Mutating a minibinder against an iron-sulfur cluster assembly accessory protein

The starting design was a 73-residue minibinder that used two helices and the loop between them to sit against an iron-sulfur cluster assembly accessory protein from a Bacteroidota bacterium. All structures and binding effects here were computed, not measured, and may be mistaken.

Target, possibly one domain of the protein: MHIVLTPSAAQELRRLLQESPTAQGIRFGVEAGGCAGLSYRMQLAESPQEGEITLEVAGIPFFVEPDKAFLWDGVEIDYPTGLSARGFVFRNPQARSTCGCGTSFAV

Starting binder: SEAERVLRVFMRMIKAGEPLIAVLFMEYQMRRVEQEPYSKDAARRFALYRRLHKIAMRLYREQMRREHLARNQ

Co-folded model of the target and the binder:
């Protein structure tokens, strides 16, 4: 299982981690919800929870649930810049459709 | 056993209130078993996963009905 970070996404995640007094990594996963049926979730986290493993991506620890990785394996996380940019965007090769905002998908 | 591992993961997803994720997990597991050479063990696992898939689908449909009713009240 793997995650691809664009350079801008890695830079932004490192910035967020540096600004947090307690975060040690990024909790990443997929949950039911959103306009396309599944939603990506990223949040700063202190440590892995029960059932999570640590996946290091570009020197950044990601805490992920391996049993759900089949939903997102190979996802690219981008942080576009520019006047219309609205935060992180997820490009999942397994998604059959995505919401226009890029945070929801269907498989 | 592999079947016991899959069942434990399935039950954890159901207990967490994630029946859609459980449906997708069982579809994934069934596809993987279909790629194996035939064996009595593979056939037994596929039959179990198909039953778990039906259970997860039923729970997902019920969750959707409950959420629809809650939004309309």
């Amino acid at each position: 299982m793997h995650i691809v970070l664009t350079p801008s996404a890695a830079q932004e995640l490192r910035r967020l981690l540096q600004e947090s007094p307690t975060a040690q990594g990024i909790r990443f996963g997929v949950e039911a919800g959103g306009c396309a049926g599944l939603s990506y979730r990223m949040q700063l986290a202190e440590s892995p929870q029960e059932g999570e493993i640590t996946l290091e991506v570009a020197g950044i620890p990601f805490f992920v649930e391996p049993d759900k990785a089949f939903l997102w394996d190979g996802v690219e996380i981008d942080y576009p810049t520019g006047l219309s940019a609205r935060g992180f965007v997820f490009r999942n090769p397994q998604a059959r459709s995505t919401c226009g905002c890029g945070t929801s998908f269907a498989v | 056993s592999e079947a016991e591992r899959v069942l434990r993961v399935f039950m954890r997803m159901i207990k967490a209130g994630e029946p859609l994720i459980a449906v997708l997990f069982m579809e994934y597991q069934m596809r993987r078993v279909e790629q194996e050479p035939y064996s009595k063990d593979a056939a037994r696992r596929f039959a179990l996963y198909r039953r778990l898939h039906k259970i997860a689908m039923r729970l997902y449909r019920e969750q959707m009905r409950r959420e629809h009713l809650a939004r309309n009240q």

On the binder's first helix, V9 and M13 lay against target D67, and R12 formed a salt bridge with it. Binder E18, in the loop, paired with target K68. From the second helix, L20 touched target A32, I21 met K68 and L71, L24 sat among L38, F70, L71 and V107, and F25 and Y28 rested on F70. Each candidate was made from the best design so far, the incumbent, and compared with it. Mutations always refer to the binder.

The first candidate carried L20Y, replacing the leucine that touched target A32. Predicted affinity was higher, and it became the incumbent. The tyrosine kept A32 and also reached target L38, so its longer, flatter side chain probably covered more of this nonpolar surface.

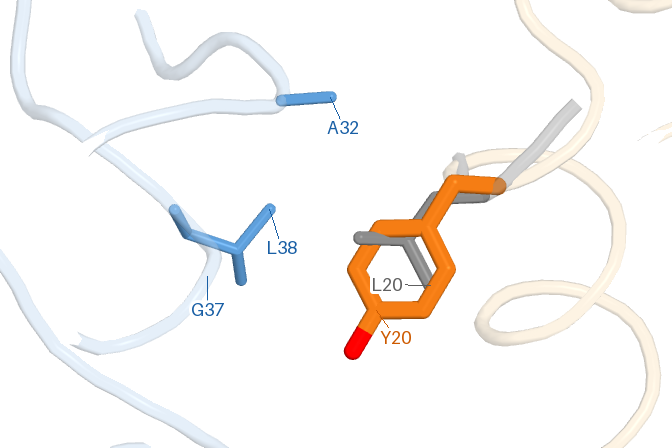
L20Y beside target A32, G37 and L38, with the old side chain gray, the new one orange and target residues blue. The close-ups each come from a single predicted structure, whose polar contacts are dashed; the description keeps to bonds found in a majority of the models.

E18D shortened the loop glutamate that paired with target K68. The predicted effect was negative, and E18 stayed. Aspartate still made the salt bridge, so the contacts alone did not explain the loss. With one less methylene, it may have reached the lysine less comfortably.

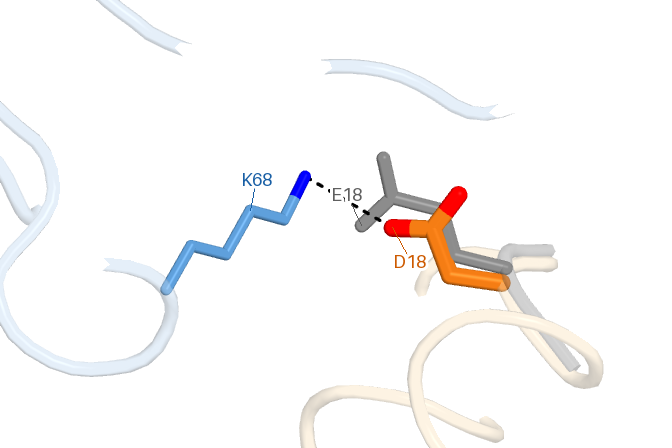
E18D beside target K68.

R12K+F25Y changed both the arginine bridging to target D67 and the phenylalanine on target F70. This candidate outperformed the incumbent in silico, and both mutations were carried forward. K12 kept the salt bridge and Y25 stayed on F70. With the same partners and much the same chemistry, there was no obvious reason for the gain, and neither mutation could be credited separately.

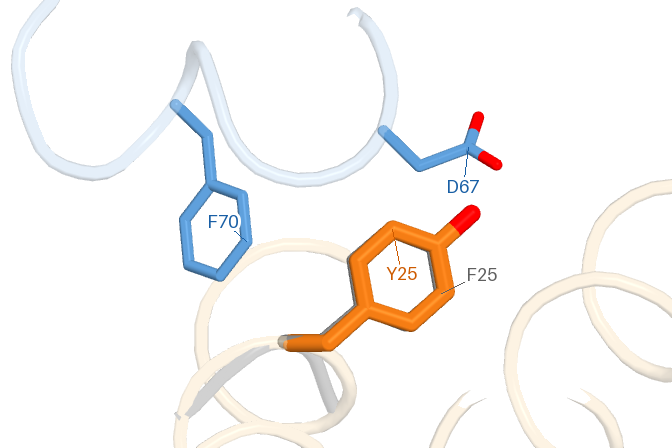
F25Y with target D67 and F70.

Next, Y20R put an arginine where the tyrosine lay over target A32 and L38. The modelled interface deteriorated, so Y20 was retained. Arginine touched A32 and G37 and hydrogen-bonded to the G37 backbone, but lost L38. The new bond apparently did not make up for the ring's nonpolar packing.

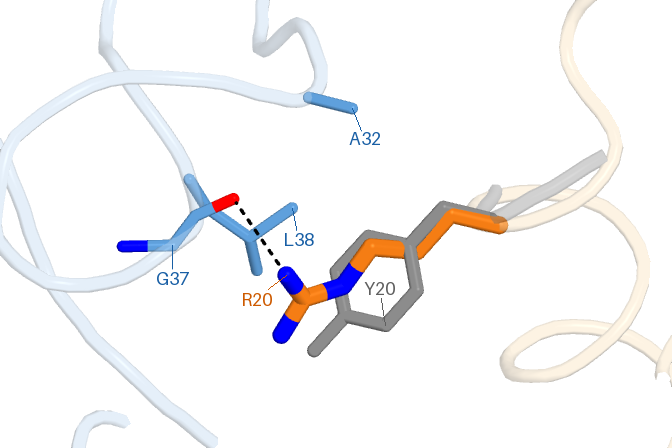
Y20R among target A32, G37 and L38.

K12R+Y25L restored arginine opposite target D67 and replaced the tyrosine on target F70 with leucine. The pair was predicted to impair binding and was dropped. Both contacts survived. Leucine may be a poorer partner for F70 than another aromatic ring, but the return to arginine could equally have been responsible.

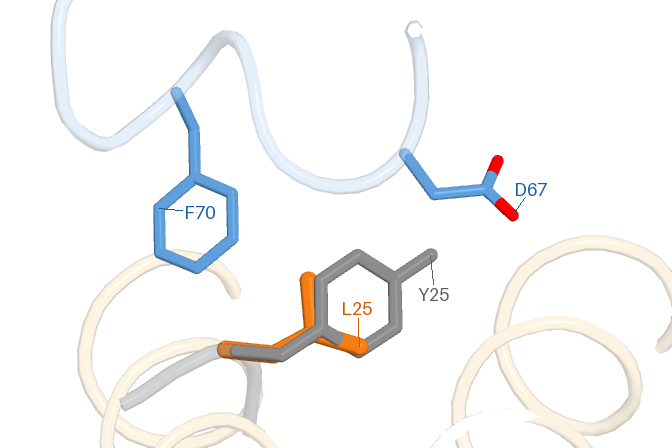
Y25L with target D67 and F70.

E18F exchanged the acidic partner of target K68 for an aromatic ring. Predicted affinity was far lower, and the incumbent stood. The binder could no longer be placed reliably, leaving no new contacts to read. Phenylalanine cannot form a salt bridge, which was the likeliest cause, although its bulk might also have mattered.

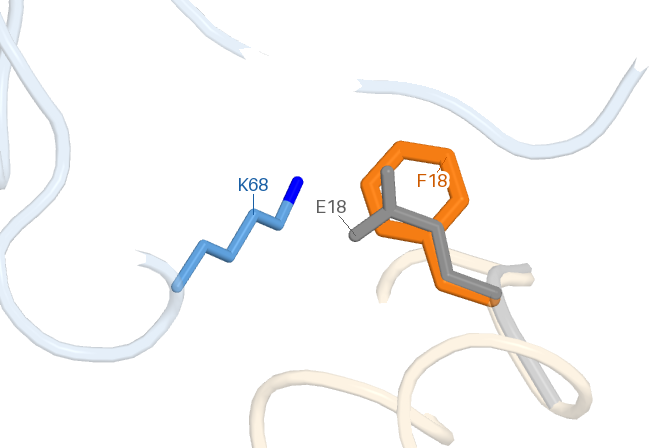
E18F near target K68, with the variant laid onto the earlier design's pose.

L24F enlarged the leucine nestled among target L38, F70, L71 and V107. The candidate underperformed badly in silico and was set aside. Its position on the target was uncertain. Phenylalanine is hydrophobic like its would-be neighbours, so the trouble was probably shape, with a rigid ring failing to fit a space that suited branched leucine.

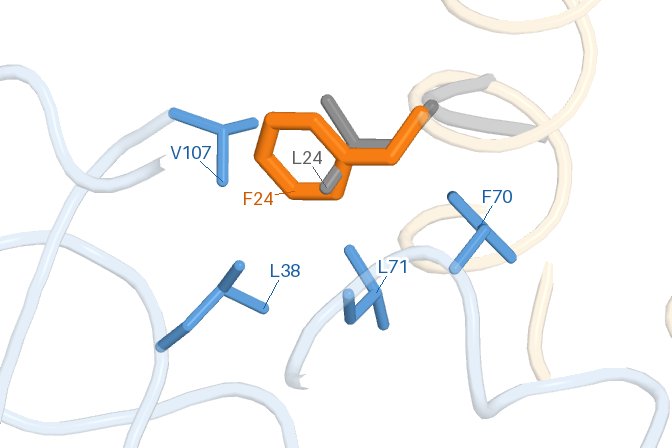
L24F among target L38, F70, L71 and V107.

M13F replaced the first-helix methionine that lay against target D67. The modelled interface improved, making this the new incumbent. F13 packed against both D67 and K68, while neighbouring binder K12 gained a salt bridge to target E65 and now packed on D67 as well. The ring plausibly covered the aliphatic parts of those charged side chains and helped seat the helix more favorably.

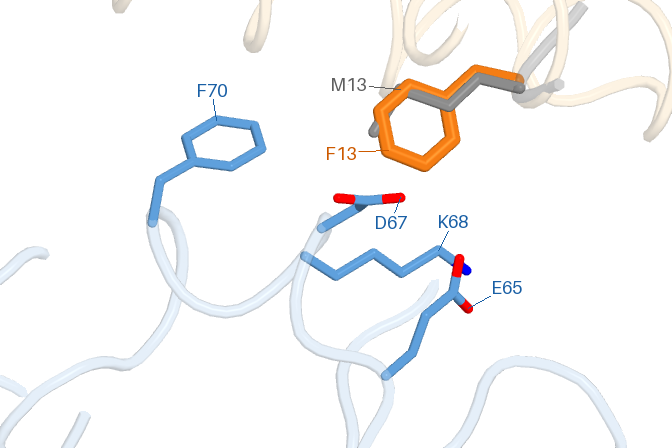
M13F with target E65, D67, K68 and F70.

E18I+Y25L put aliphatic side chains in place of the glutamate paired with target K68 and the tyrosine on target F70. The predicted effect was strongly negative, and neither was kept. No dependable binding geometry emerged. Losing the salt bridge would fit the result for E18F, but Y25L had also appeared in an unfavorable pair and may have contributed.

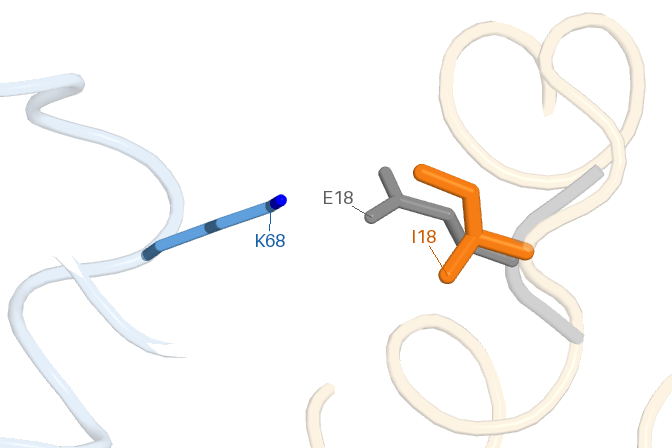
E18I near target K68, with the variant laid onto the earlier design's pose.

F13Y+L24Y added a hydroxyl to the ring on target D67 and K68, and substituted tyrosine for the leucine among target L38, F70, L71 and V107. Predicted affinity was much lower, leaving the incumbent unchanged. The model did not settle on a convincing complex. Tyrosine at 24 would bring both bulk and a polar group into nonpolar surroundings, though its effect could not be separated from that of F13Y.

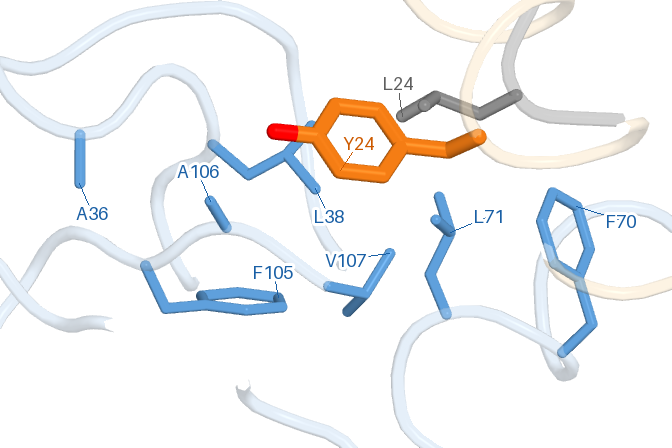
L24Y with target L38, F70, L71, V107 and nearby residues.

F13Y+L24F changed the same positions, again adding a hydroxyl beside target D67 and K68, but with phenylalanine replacing the leucine in the hydrophobic cluster. The modelled interface deteriorated sharply, and the pair was discarded. Placement was again unreliable. Since L24F alone had done similar damage, it could have accounted for the result, and the worth of tyrosine at 13 remained unknown.

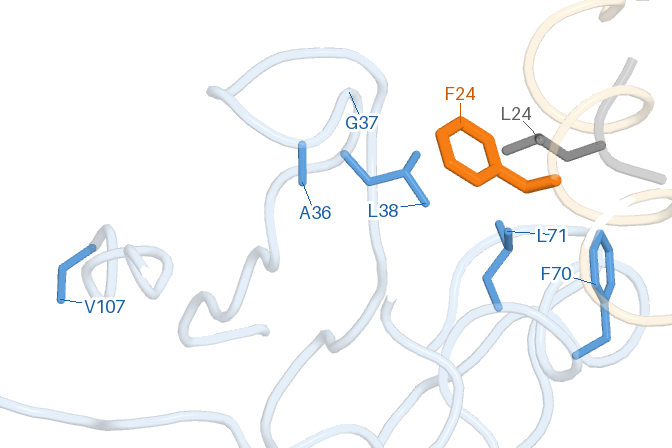
L24F with target L38, F70, L71, V107 and nearby residues.

F13A+Y20L removed the ring on target D67 and K68 together with the ring on target A32 and L38. This was predicted to impair binding severely, so both aromatics stayed. The candidate had no trustworthy docked position. Each ring had brought a gain when introduced alone, and giving up both probably left too little packing, although the loss could not be divided between them.

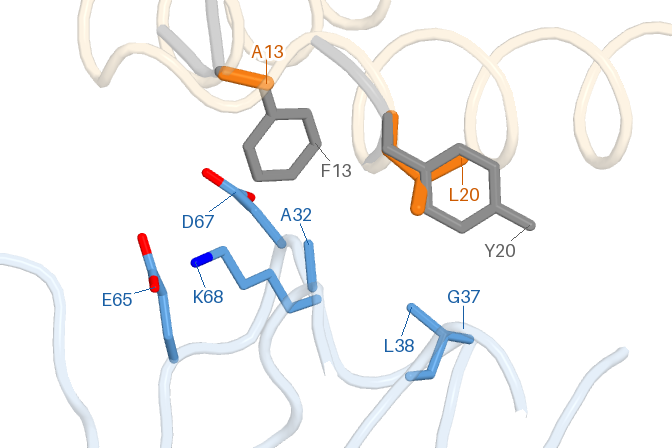
F13A+Y20L with target A32, L38, D67, K68 and nearby residues.

E18R reversed the charge of the loop residue paired with target K68. It underperformed the incumbent by a wide margin in silico and was not adopted. The prediction left the binder's placement unresolved. Arginine would be expected to turn an attraction to the lysine into a repulsion.

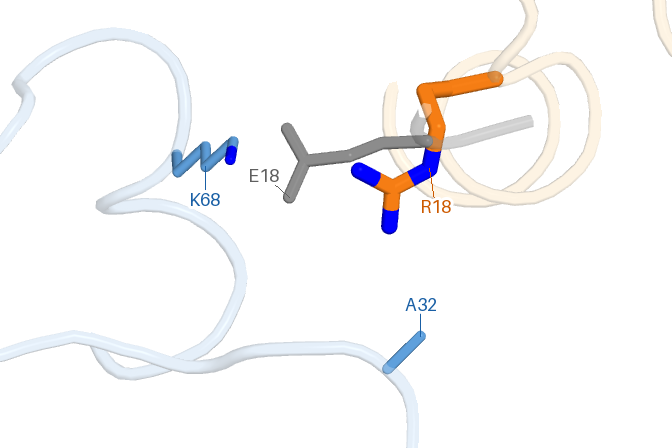
E18R with target A32 and K68.

K12L substituted leucine for the lysine that bridged target E65 and D67 and packed against the latter. Predicted affinity was considerably lower, and K12 remained. The leucine only grazed D67, and the salt bridges were gone. This acidic patch seemed to need a long side chain with a positive tip.

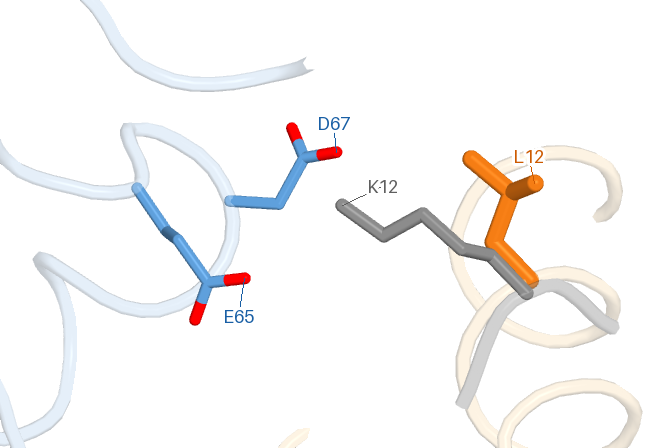
K12L beside target E65 and D67.

E18M offered target K68 a flexible, uncharged side chain in place of its glutamate partner. The predicted effect was strongly negative, so glutamate was kept. Methionine did pack on K68, but without a salt bridge. Elsewhere, binder K12 stopped packing on target D67, binder Y20 lost target A32, and binder R31 came close to the like-charged target R96. This suggested that the charge pair had helped hold the wider interface in register.

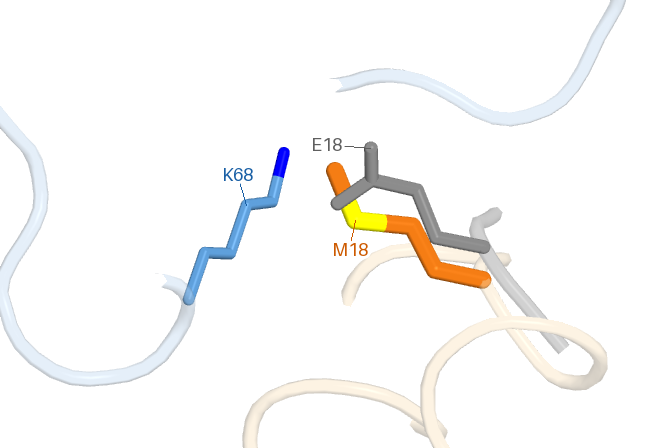
E18M beside target K68.

L24W placed the largest aromatic side chain where leucine met target L38, F70, L71 and V107. The candidate fell far short of the incumbent in silico and was dropped. No reliable arrangement of the complex was found. As with the smaller rings tried here, crowding was the probable explanation.

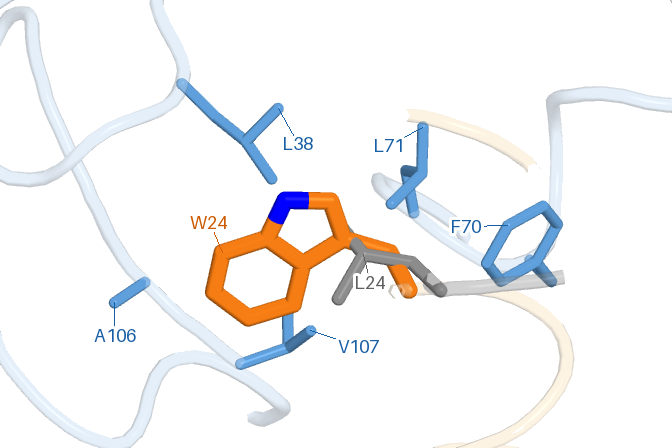
L24W among target L38, F70, L71, A106 and V107.

Y28S cut the second-helix tyrosine resting on target F70 down to a small polar residue. It was predicted to impair binding greatly, and Y28 was retained. The binder's location became uncertain. Serine was presumably too short to cover F70, suggesting that this packing mattered even though binder L24 and Y25 also touched that ring.

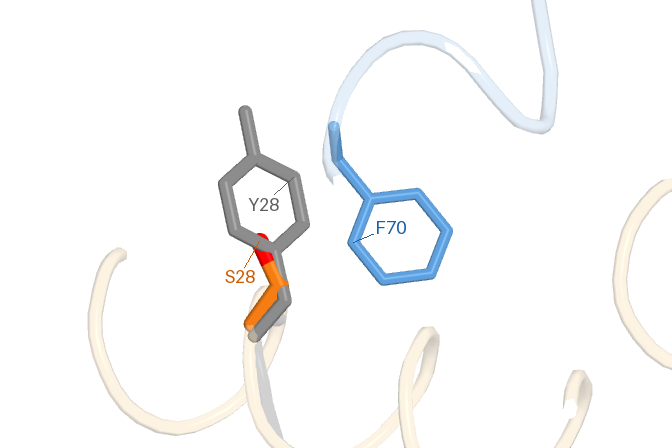
Y28S near target F70, with the variant laid onto the earlier design's pose.

The best design overall was the incumbent established by M13F, carrying R12K+M13F+L20Y+F25Y. Its predicted affinity was far higher than that of the starting design, and its interface was modelled with confidence.

Final binder: SEAERVLRVFMKFIKAGEPYIAVLYMEYQMRRVEQEPYSKDAARRFALYRRLHKIAMRLYREQMRREHLARNQ

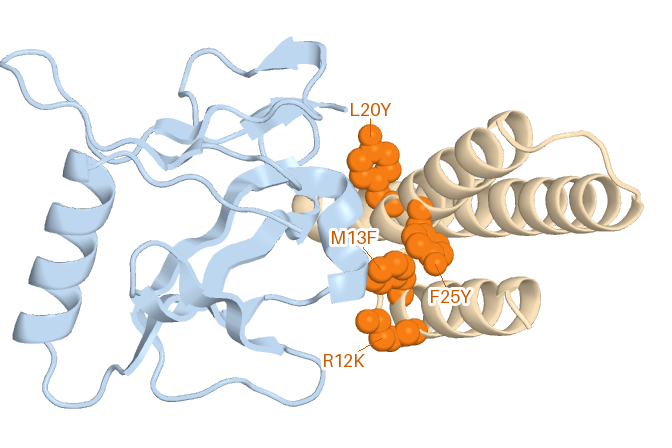
The whole final complex, with the target pale blue, the binder pale orange and the side chains that differ from the start as orange spheres.

Taken together, the predictions favored close nonpolar packing supported by complementary charges. At binder position 24 they preferred leucine, among target L38, F70, L71 and V107, and every candidate with an aromatic there fared far worse. Rings were favored at other sites: tyrosine at 20 over target A32 and L38, phenylalanine at 13 against target D67 and K68, and tyrosine at 28 on target F70. Tyrosine at 25 also lay on F70, but was never tested alone. Binder V9 on target D67 and I21 on target L71 completed the interface and were never varied.

For the charged sites, the predictions favored a positive residue at binder position 12, lysine in the best design, facing target E65 and D67, and glutamate at 18 facing target K68, where even aspartate did less well. They argued against neutralizing either charge, reversing the one at 18, crowding position 24, shrinking position 28, or trading the ring at 20 for arginine and its backbone hydrogen bond.